Substitutions in a minibinder against thioredoxin domain-containing protein 17 from Phthiraptera

Target sequence: MVTEVHVDGYDALNELLHSLNPETKLVLYFAGQVNDKGENWCPDCQAAEPIVKEVLEECSKKNFTFIHVSVGSREEWKDPNCKFRTDERFKLTSVPTLIKFHSVERLNDIECQDKENIRMLFEDL

Starting binder: NEMREMEELMRELEERYPGSEELYELYKEFMRAVESGNEKEMKRAFRLFRIAANRVEREEARRRRRQ

Here is the predicted structure of the unmutated complex.
């Protein structure tokens, strides 16, 4: 079973990560903030959303935690001091980004719009 | 053999972009899979390496254009 969690912002993510069992298998999905209409200010995030969701639905027999992280507004994300960009654990350069936490394995940007890439990232979970 | 060819390609690409911790760690993942004989994991690590290498190349090209 995949446990899906949503956090909004850096402090919430950091708090969640500190609370988790270090043996927990984690995937982090970083994306722009969604407005009241369900629209993401980031076009690549909007395109990737249904694809990531489809692959997650294929993972019903796997056992990991998937954390959807909102990086905030476009303005917050574009700030070079954005903590998601400066934190050594994440070092984000683009959204969307999928990270298999505690490893270097990740998919950035357009790479997250390829279903086979996502399947491959989750294959060993 | 095919596994040796993949190993040579990964080493060449990693040497071309030596400052990438991501490429280096993915290369090590590939080598561990080779040592354990896990063909499925070798192919997975190679594909992840290729994805990361393509990203590094895109970022290098973008930097040279001076945005």
């Amino acid at each position: 079973m995949v446990t899906e969690v949503h956090v909004d912002g850096y402090d919430a993510l950091n708090e969640l990560l500190h609370s988790l069992n270090p043996e927990t298998k984690l995937v982090l999905y970083f994306a722009g903030q969604v407005n009241d209409k369900g629209e993401n200010w980031c076009p690549d995030c909007q395109a990737a959303e249904p694809i990531v969701k489809e692959v997650l639905e294929e993972c019903s027999k796997k056992n990991f935690t998937f954390i959807h992280v909102s990086v905030g507004s476009r303005e917050e994300w574009k700030d070079p001091n954005c903590k998601f960009r400066t934190d050594e654990r994440f070092k984000l350069t683009s959204v969307p980004t999928l990270i298999k936490f505690h490893s270097v394995e990740r998919l950035n940007d357009i790479e997250c719009q390829d279903k086979e890439n996502i399947r491959m990232l989750f294959e060993d979970l | 053999n095919e596994m040796r060819e993949m190993e040579e390609l990964m080493r060449e690409l990693e040497e071309r972009y030596p400052g990438s911790e991501e490429l280096y760690e993915l290369y090590k993942e590939f080598m561990r899979a080779v040592e354990s004989g896990n063909e499925k994991e070798m192919k997975r690590a190679f594909r992840l390496f290729r994805i990361a290498a393509n990203r590094v190349e895109r970022e290098e090209a973008r930097r040279r254009r001076r945005q």

Nothing here was tested experimentally; structures and outcomes alike are model-based predictions.

1. The first round combined Glu25Ile, Lys40Gln, Arg55Tyr and Arg58His. Binder Glu25 had touched target Val104, while Lys40 formed a salt bridge with target Glu123, as both arginines did with Glu111. The model said the set weakened the interface. The binder shifted, and its Tyr55 reached target Arg106 and the Lys91 backbone, probably too little to replace three lost salt bridges.

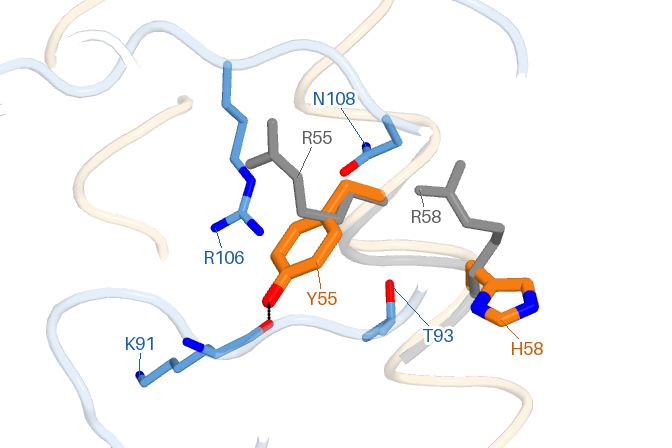
Arg55Tyr and Arg58His near target Lys91, Arg106 and Asn108, with the old binder overlaid on the new pose (old side chains gray, new orange, target blue). Dashes in these pictures mark polar contacts in a single prediction; some don't hold up in repeat predictions, and the text doesn't count them.

2. Ala45Leu and Leu48Phe both fell in helix 3, where Ala45 had no lasting contact and Leu48 rested on target Glu105 and Met120. The variant performed better in the prediction and became the parent sequence. Phe48 kept both contacts and added target Leu107 and Leu121, while Leu45 grazed Val104 and Glu105. The larger ring likely covered this hydrophobic patch more fully, though neither substitution was tried alone.

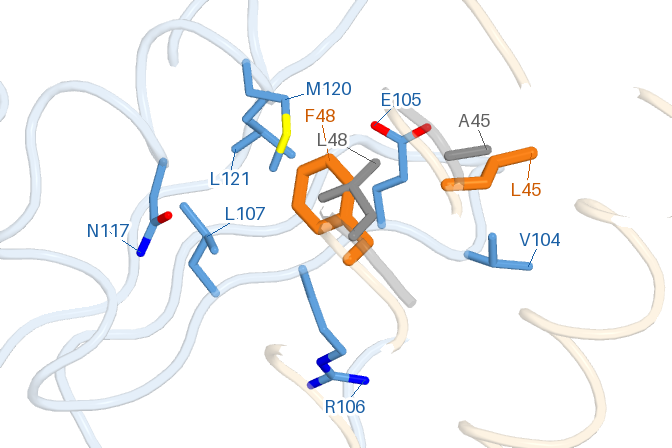
Leu48Phe and Ala45Leu with target Val104, Glu105, Leu107, Met120 and Leu121.

3. Glu25Arg and Glu29Asp changed two helix 2 residues facing target Val104, the first touching it lightly and the second more firmly. In the modelled complex, the variant bound far less favorably than the parent sequence. Arg25 now leaned on that valine and Asp29 hardly reached it, small changes that did not explain so large a drop.

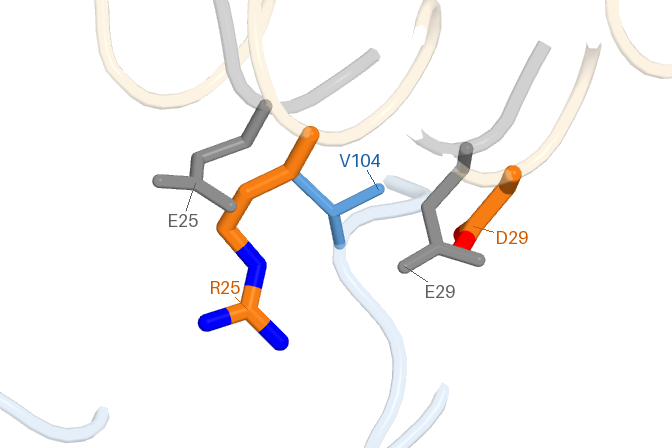
Glu25Arg and Glu29Asp beside target Val104.

4. Next came Asn1Ser, Leu26Ile, Arg47Lys and Phe48Val. Binder Asn1 had no partner, Leu26 touched target Val104, Arg47 touched target Met120, and Phe48 covered the hydrophobic patch. Together these were predicted to be detrimental to binding. Lys47 kept its contact, but Ile26 loosened and Val48 lost target Leu107 and Leu121, suggesting that valine was too short for the patch.

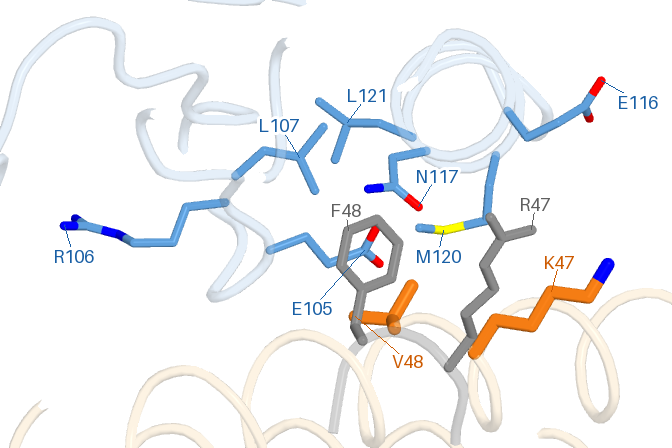
Phe48Val and Arg47Lys with target Leu107, Met120 and Leu121.

5. Glu29Lys, Ile51Val, Arg55Glu and Arg58Gln went in together. Binder Glu29 had rested on target Val104 and Ile51 on target Leu107 and Glu111, the glutamate that both arginines paired with. As I read the prediction, this was a large loss for binding. The model could not place the binder reliably, perhaps because an acid and an amide now stood where positive charges had met that glutamate.

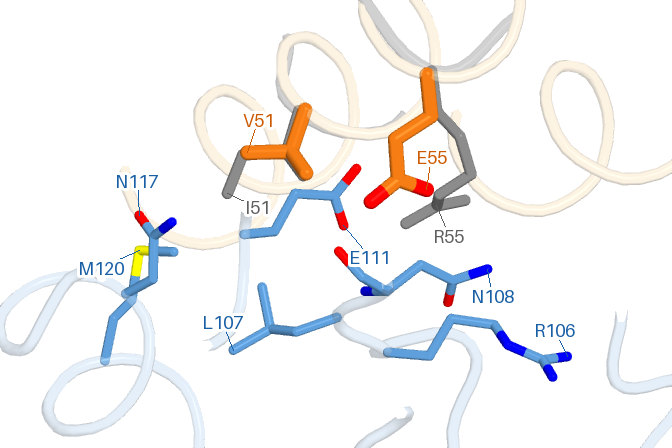
Arg55Glu and Ile51Val overlaid on the earlier pose, near target Leu107, Asn108 and Glu111.

6. This round tried Arg16Lys, Glu21Gln, Glu25Asp and Ser36Ala. Only Glu21, paired with target Lys91, and Glu25, brushing target Val104, had been in contact. The model said the interface held up about equally well, and the parent sequence stayed. Asp25 still brushed the valine and Gln21 lost the salt bridge, which therefore looked dispensable.

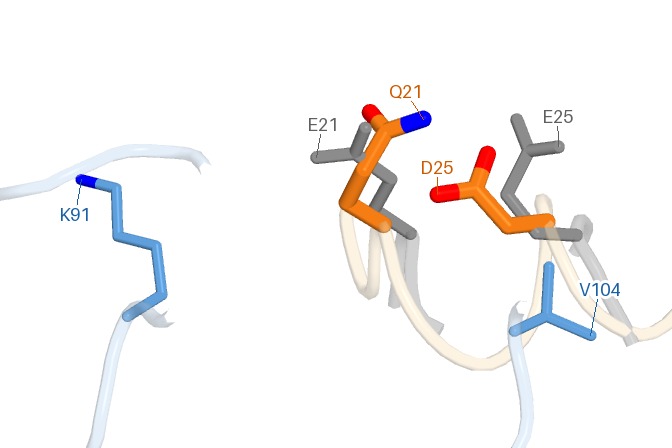
Glu25Asp and Glu21Gln with target Lys91 and Val104.

7. Asn38Asp altered a loop residue with no regular partner, and Arg47Lys one lying against target Met120. Predicted performance was on par with the parent sequence, which was retained. Lys47 lay against the same methionine, presumably because lysine and arginine both offer a long aliphatic stem.

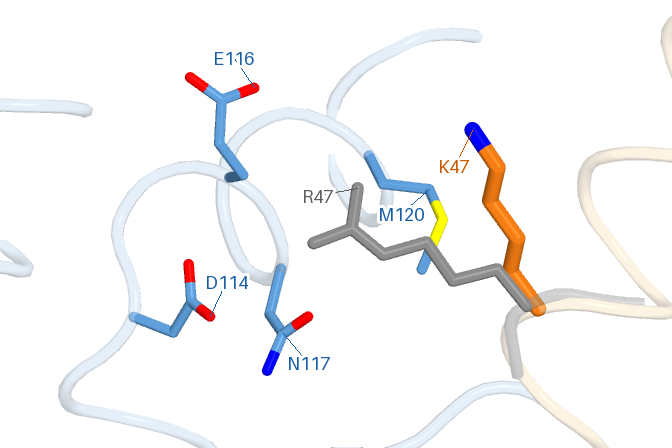
Arg47Lys near target Glu116, Asn117 and Met120.

8. The substitutions here were Leu26Ala, Lys40Tyr, Phe48Leu and Arg58Lys. On the target, the old residues had met Val104, Glu123 (faintly), the hydrophobic patch and Glu111, respectively. In simulation, the variant bound far less favorably than the parent sequence. No trustworthy pose emerged. Shrinking two hydrophobic contacts at once was a plausible cause, but the four effects could not be separated.

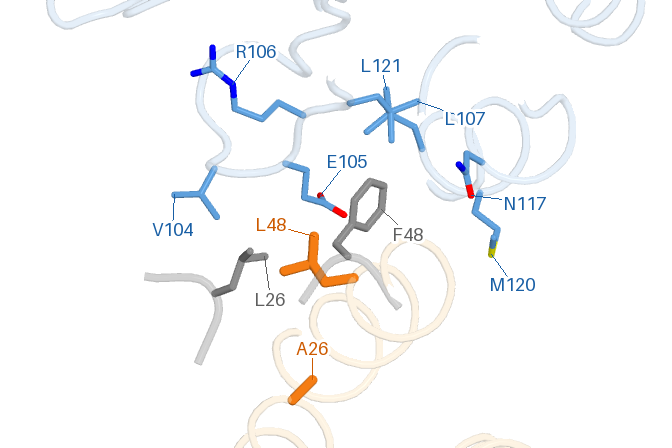
Phe48Leu and Leu26Ala with target Val104, Leu107, Met120 and Leu121.

9. Glu22Ala and Glu25Asp lay in helix 2, where Glu22 touched target Arg106 and Glu25 skimmed target Val104. The pair was predicted to be neutral for binding and was not kept. Asp25 settled against the valine and Ala22 lost contact, so the Glu22 interaction seemed to contribute little.

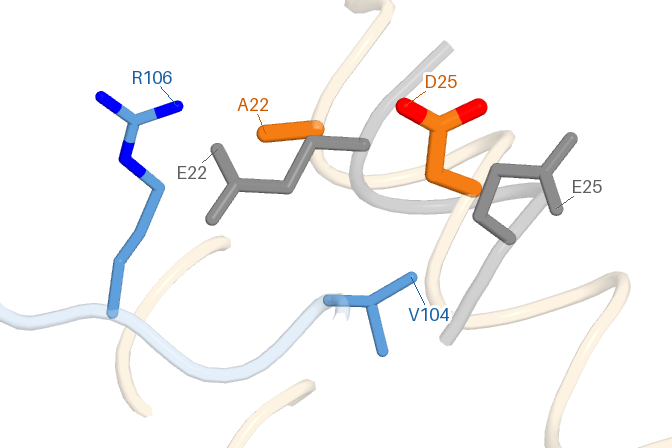
Glu25Asp and Glu22Ala beside target Val104 and Arg106.

10. Glu22Tyr and Glu25Phe changed the same positions, joined by Glu41Lys and Arg44Asp. Binder Glu41 had sat near target Glu105 and Asp124, while Arg44 formed salt bridges with both and with Glu123. I read the computed result as a loss for binding. Both new rings found contacts, including a hydrogen bond from Tyr22 to the target's Val104 backbone. Asp44, however, lost all three bridges and faced the like charge of target Glu123, which probably outweighed any gain.

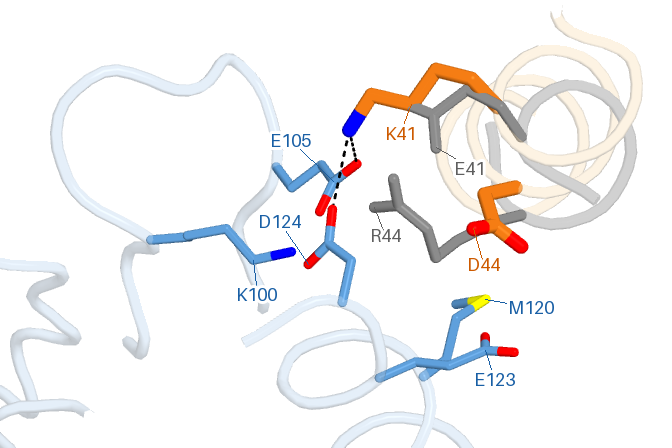
Arg44Asp and Glu41Lys with target Glu105, Glu123 and Asp124.

11. Asn1Ser, Leu26Ile and Arg47Lys returned, now with Arg66Leu. Only Leu26 and Arg47 had touched the target, at Val104 and Met120. The model said the interface was left essentially intact, and the parent sequence stood. Both contacts survived. Since round 4 shared three of these substitutions, Phe48Val was the likely cause of that earlier decline.

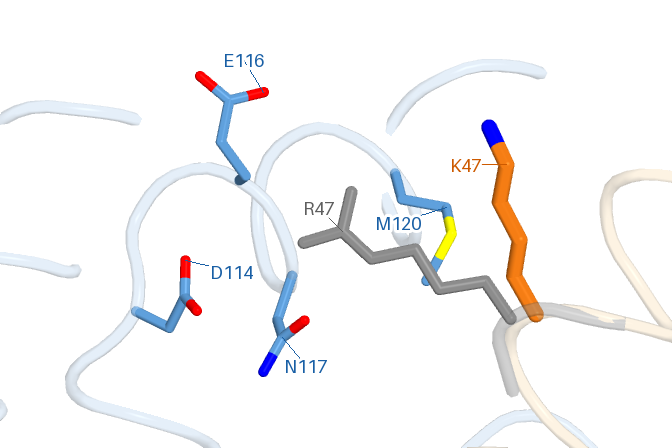
Arg47Lys alongside target Asp114, Glu116, Asn117 and Met120.

12. Glu21Lys replaced the partner of target Lys91, and Ile51Glu the residue lying on target Leu107 and Glu111. The variant's predicted performance was far worse than that of the parent sequence. Lys21 made no lasting contact, and Glu51 left the leucine for target Asn117, with its charge near Glu111. Losing the Glu21 bridge had been tolerated in round 6, so I suspected repulsion and lost hydrophobic contact at position 51.

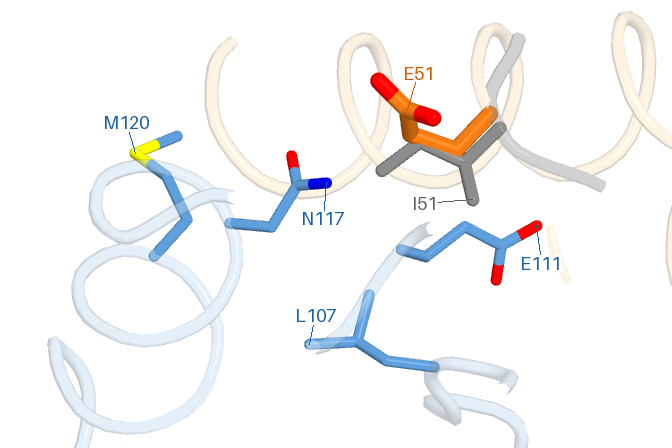
Ile51Glu with target Leu107, Glu111 and Asn117.

13. Glu22Asp and Ile51Leu were conservative swaps, the first at the contact with target Arg106 and the second at target Leu107 and Glu111. The simulated variant bound about as favorably as the parent sequence, which stayed in place. Asp22 gained a salt bridge with that arginine, Leu51 moved to target Asn117 and Met120, and binder Phe48 lost target Leu107. Gains and losses may have cancelled.

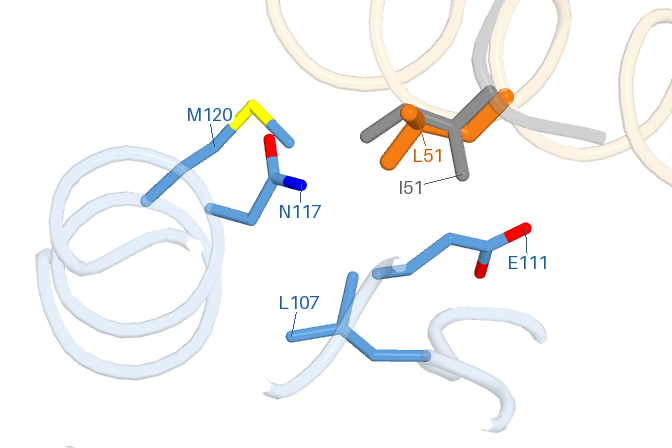
Ile51Leu among target Leu107, Glu111, Asn117 and Met120.

14. This round combined Glu14Leu, Glu15Arg, Glu25Asp and Glu41Ala. The two helix 1 residues had no steady partners, Glu25 grazed target Val104, and Glu41 sat near the target acids Glu105 and Asp124. The set was predicted to benefit binding and became the parent sequence. Ala41 ended that like-charge pairing, and binder Arg44 and Leu45 settled against target Glu105. Relief of repulsion was the likeliest reason, though Glu41Ala was never isolated.

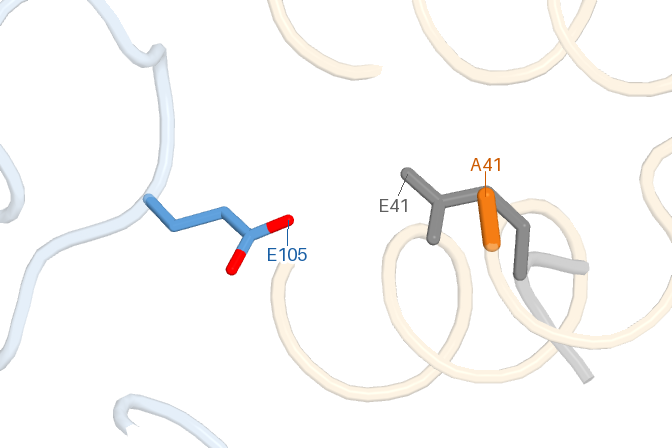
Glu41Ala next to target Glu105.

15. Lys40Leu, Arg44Tyr, Arg55Pro and Glu59Arg all lay in helix 3. On the target, Lys40 had touched Glu123, Arg44 had bridged three acids, Arg55 had paired with Glu111, and Glu59 had brushed Thr93. The way I saw it, this was a large predicted loss for binding. The model found no dependable placement. Removing both arginines probably hurt, and proline may also have distorted the helix.

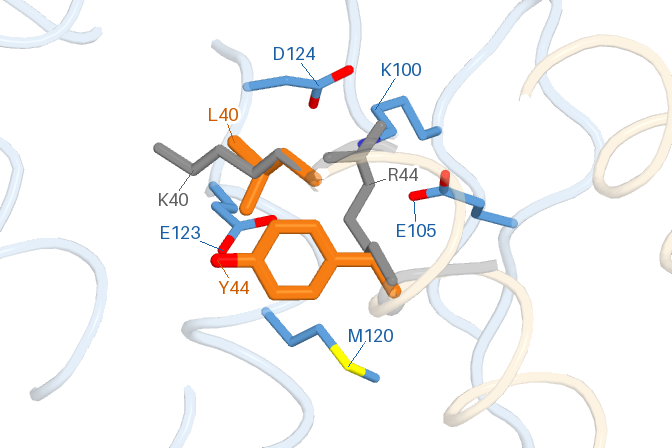
Arg44Tyr and Lys40Leu overlaid on the earlier pose, near target Glu105, Glu123 and Asp124.

16. Glu21Asp, Phe48Tyr, Arg55Leu and Arg58Asn changed the partner of target Lys91, the ring on the hydrophobic patch and both partners of target Glu111. The combination was predicted to be detrimental to binding. Asp21 kept its salt bridge, and Tyr48 hydrogen-bonded to target Glu105 and the Leu121 backbone but lost Leu107. Both bridges to target Glu111 vanished, a plausible cost, although the tyrosine could also have contributed.

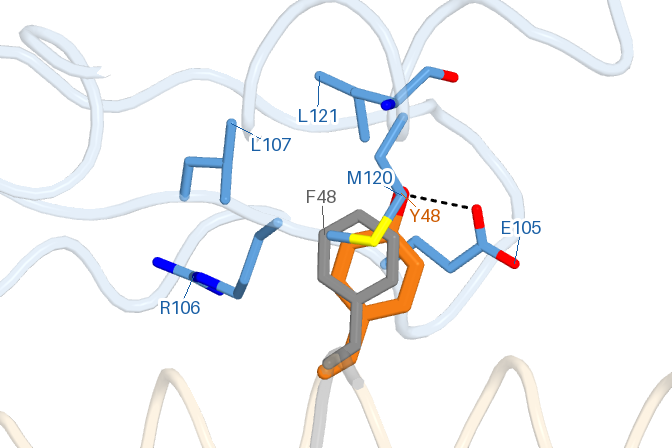
Phe48Tyr with target Glu105, Leu107, Met120 and Leu121.

The best design came from round 14 and carried Glu14Leu, Glu15Arg, Glu25Asp, Glu41Ala, Ala45Leu and Leu48Phe. It was predicted to be far better than the start, with a confidently modelled interface.

Final binder: NEMREMEELMRELLRRYPGSEELYDLYKEFMRAVESGNEKAMKRLFRFFRIAANRVEREEARRRRRQ

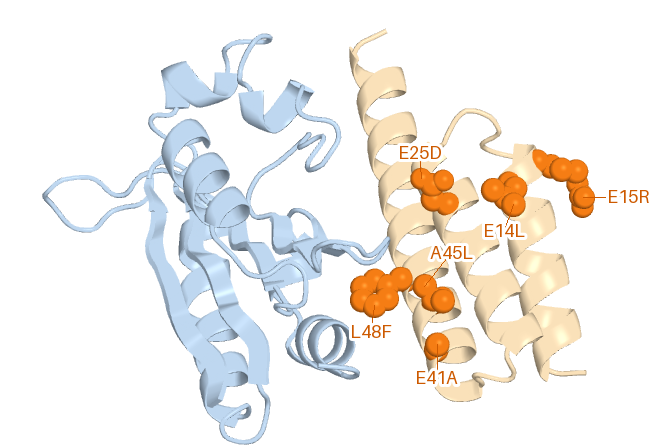
The final complex, with the target pale blue, the binder pale orange and side chains that differ from the start as orange spheres.

The predictions favored a hydrophobic center on binder helix 3: Phe48 across target Leu107, Met120 and Leu121, flanked by Leu45 and by isoleucine or leucine at 51. Around it they favored arginines, at 44 for target Glu105, Glu123 and Asp124, and at 55 and 58 for target Glu111. On helix 2, leucine or isoleucine at 26 suited target Val104, while positions 21 and 22 tolerated losing their contacts.

On this evidence, mostly from combined substitutions, I would avoid acids at binder positions 41, 44, 51 and 55, smaller side chains at 48, proline within helix 3, and Glu25Arg paired with Glu29Asp.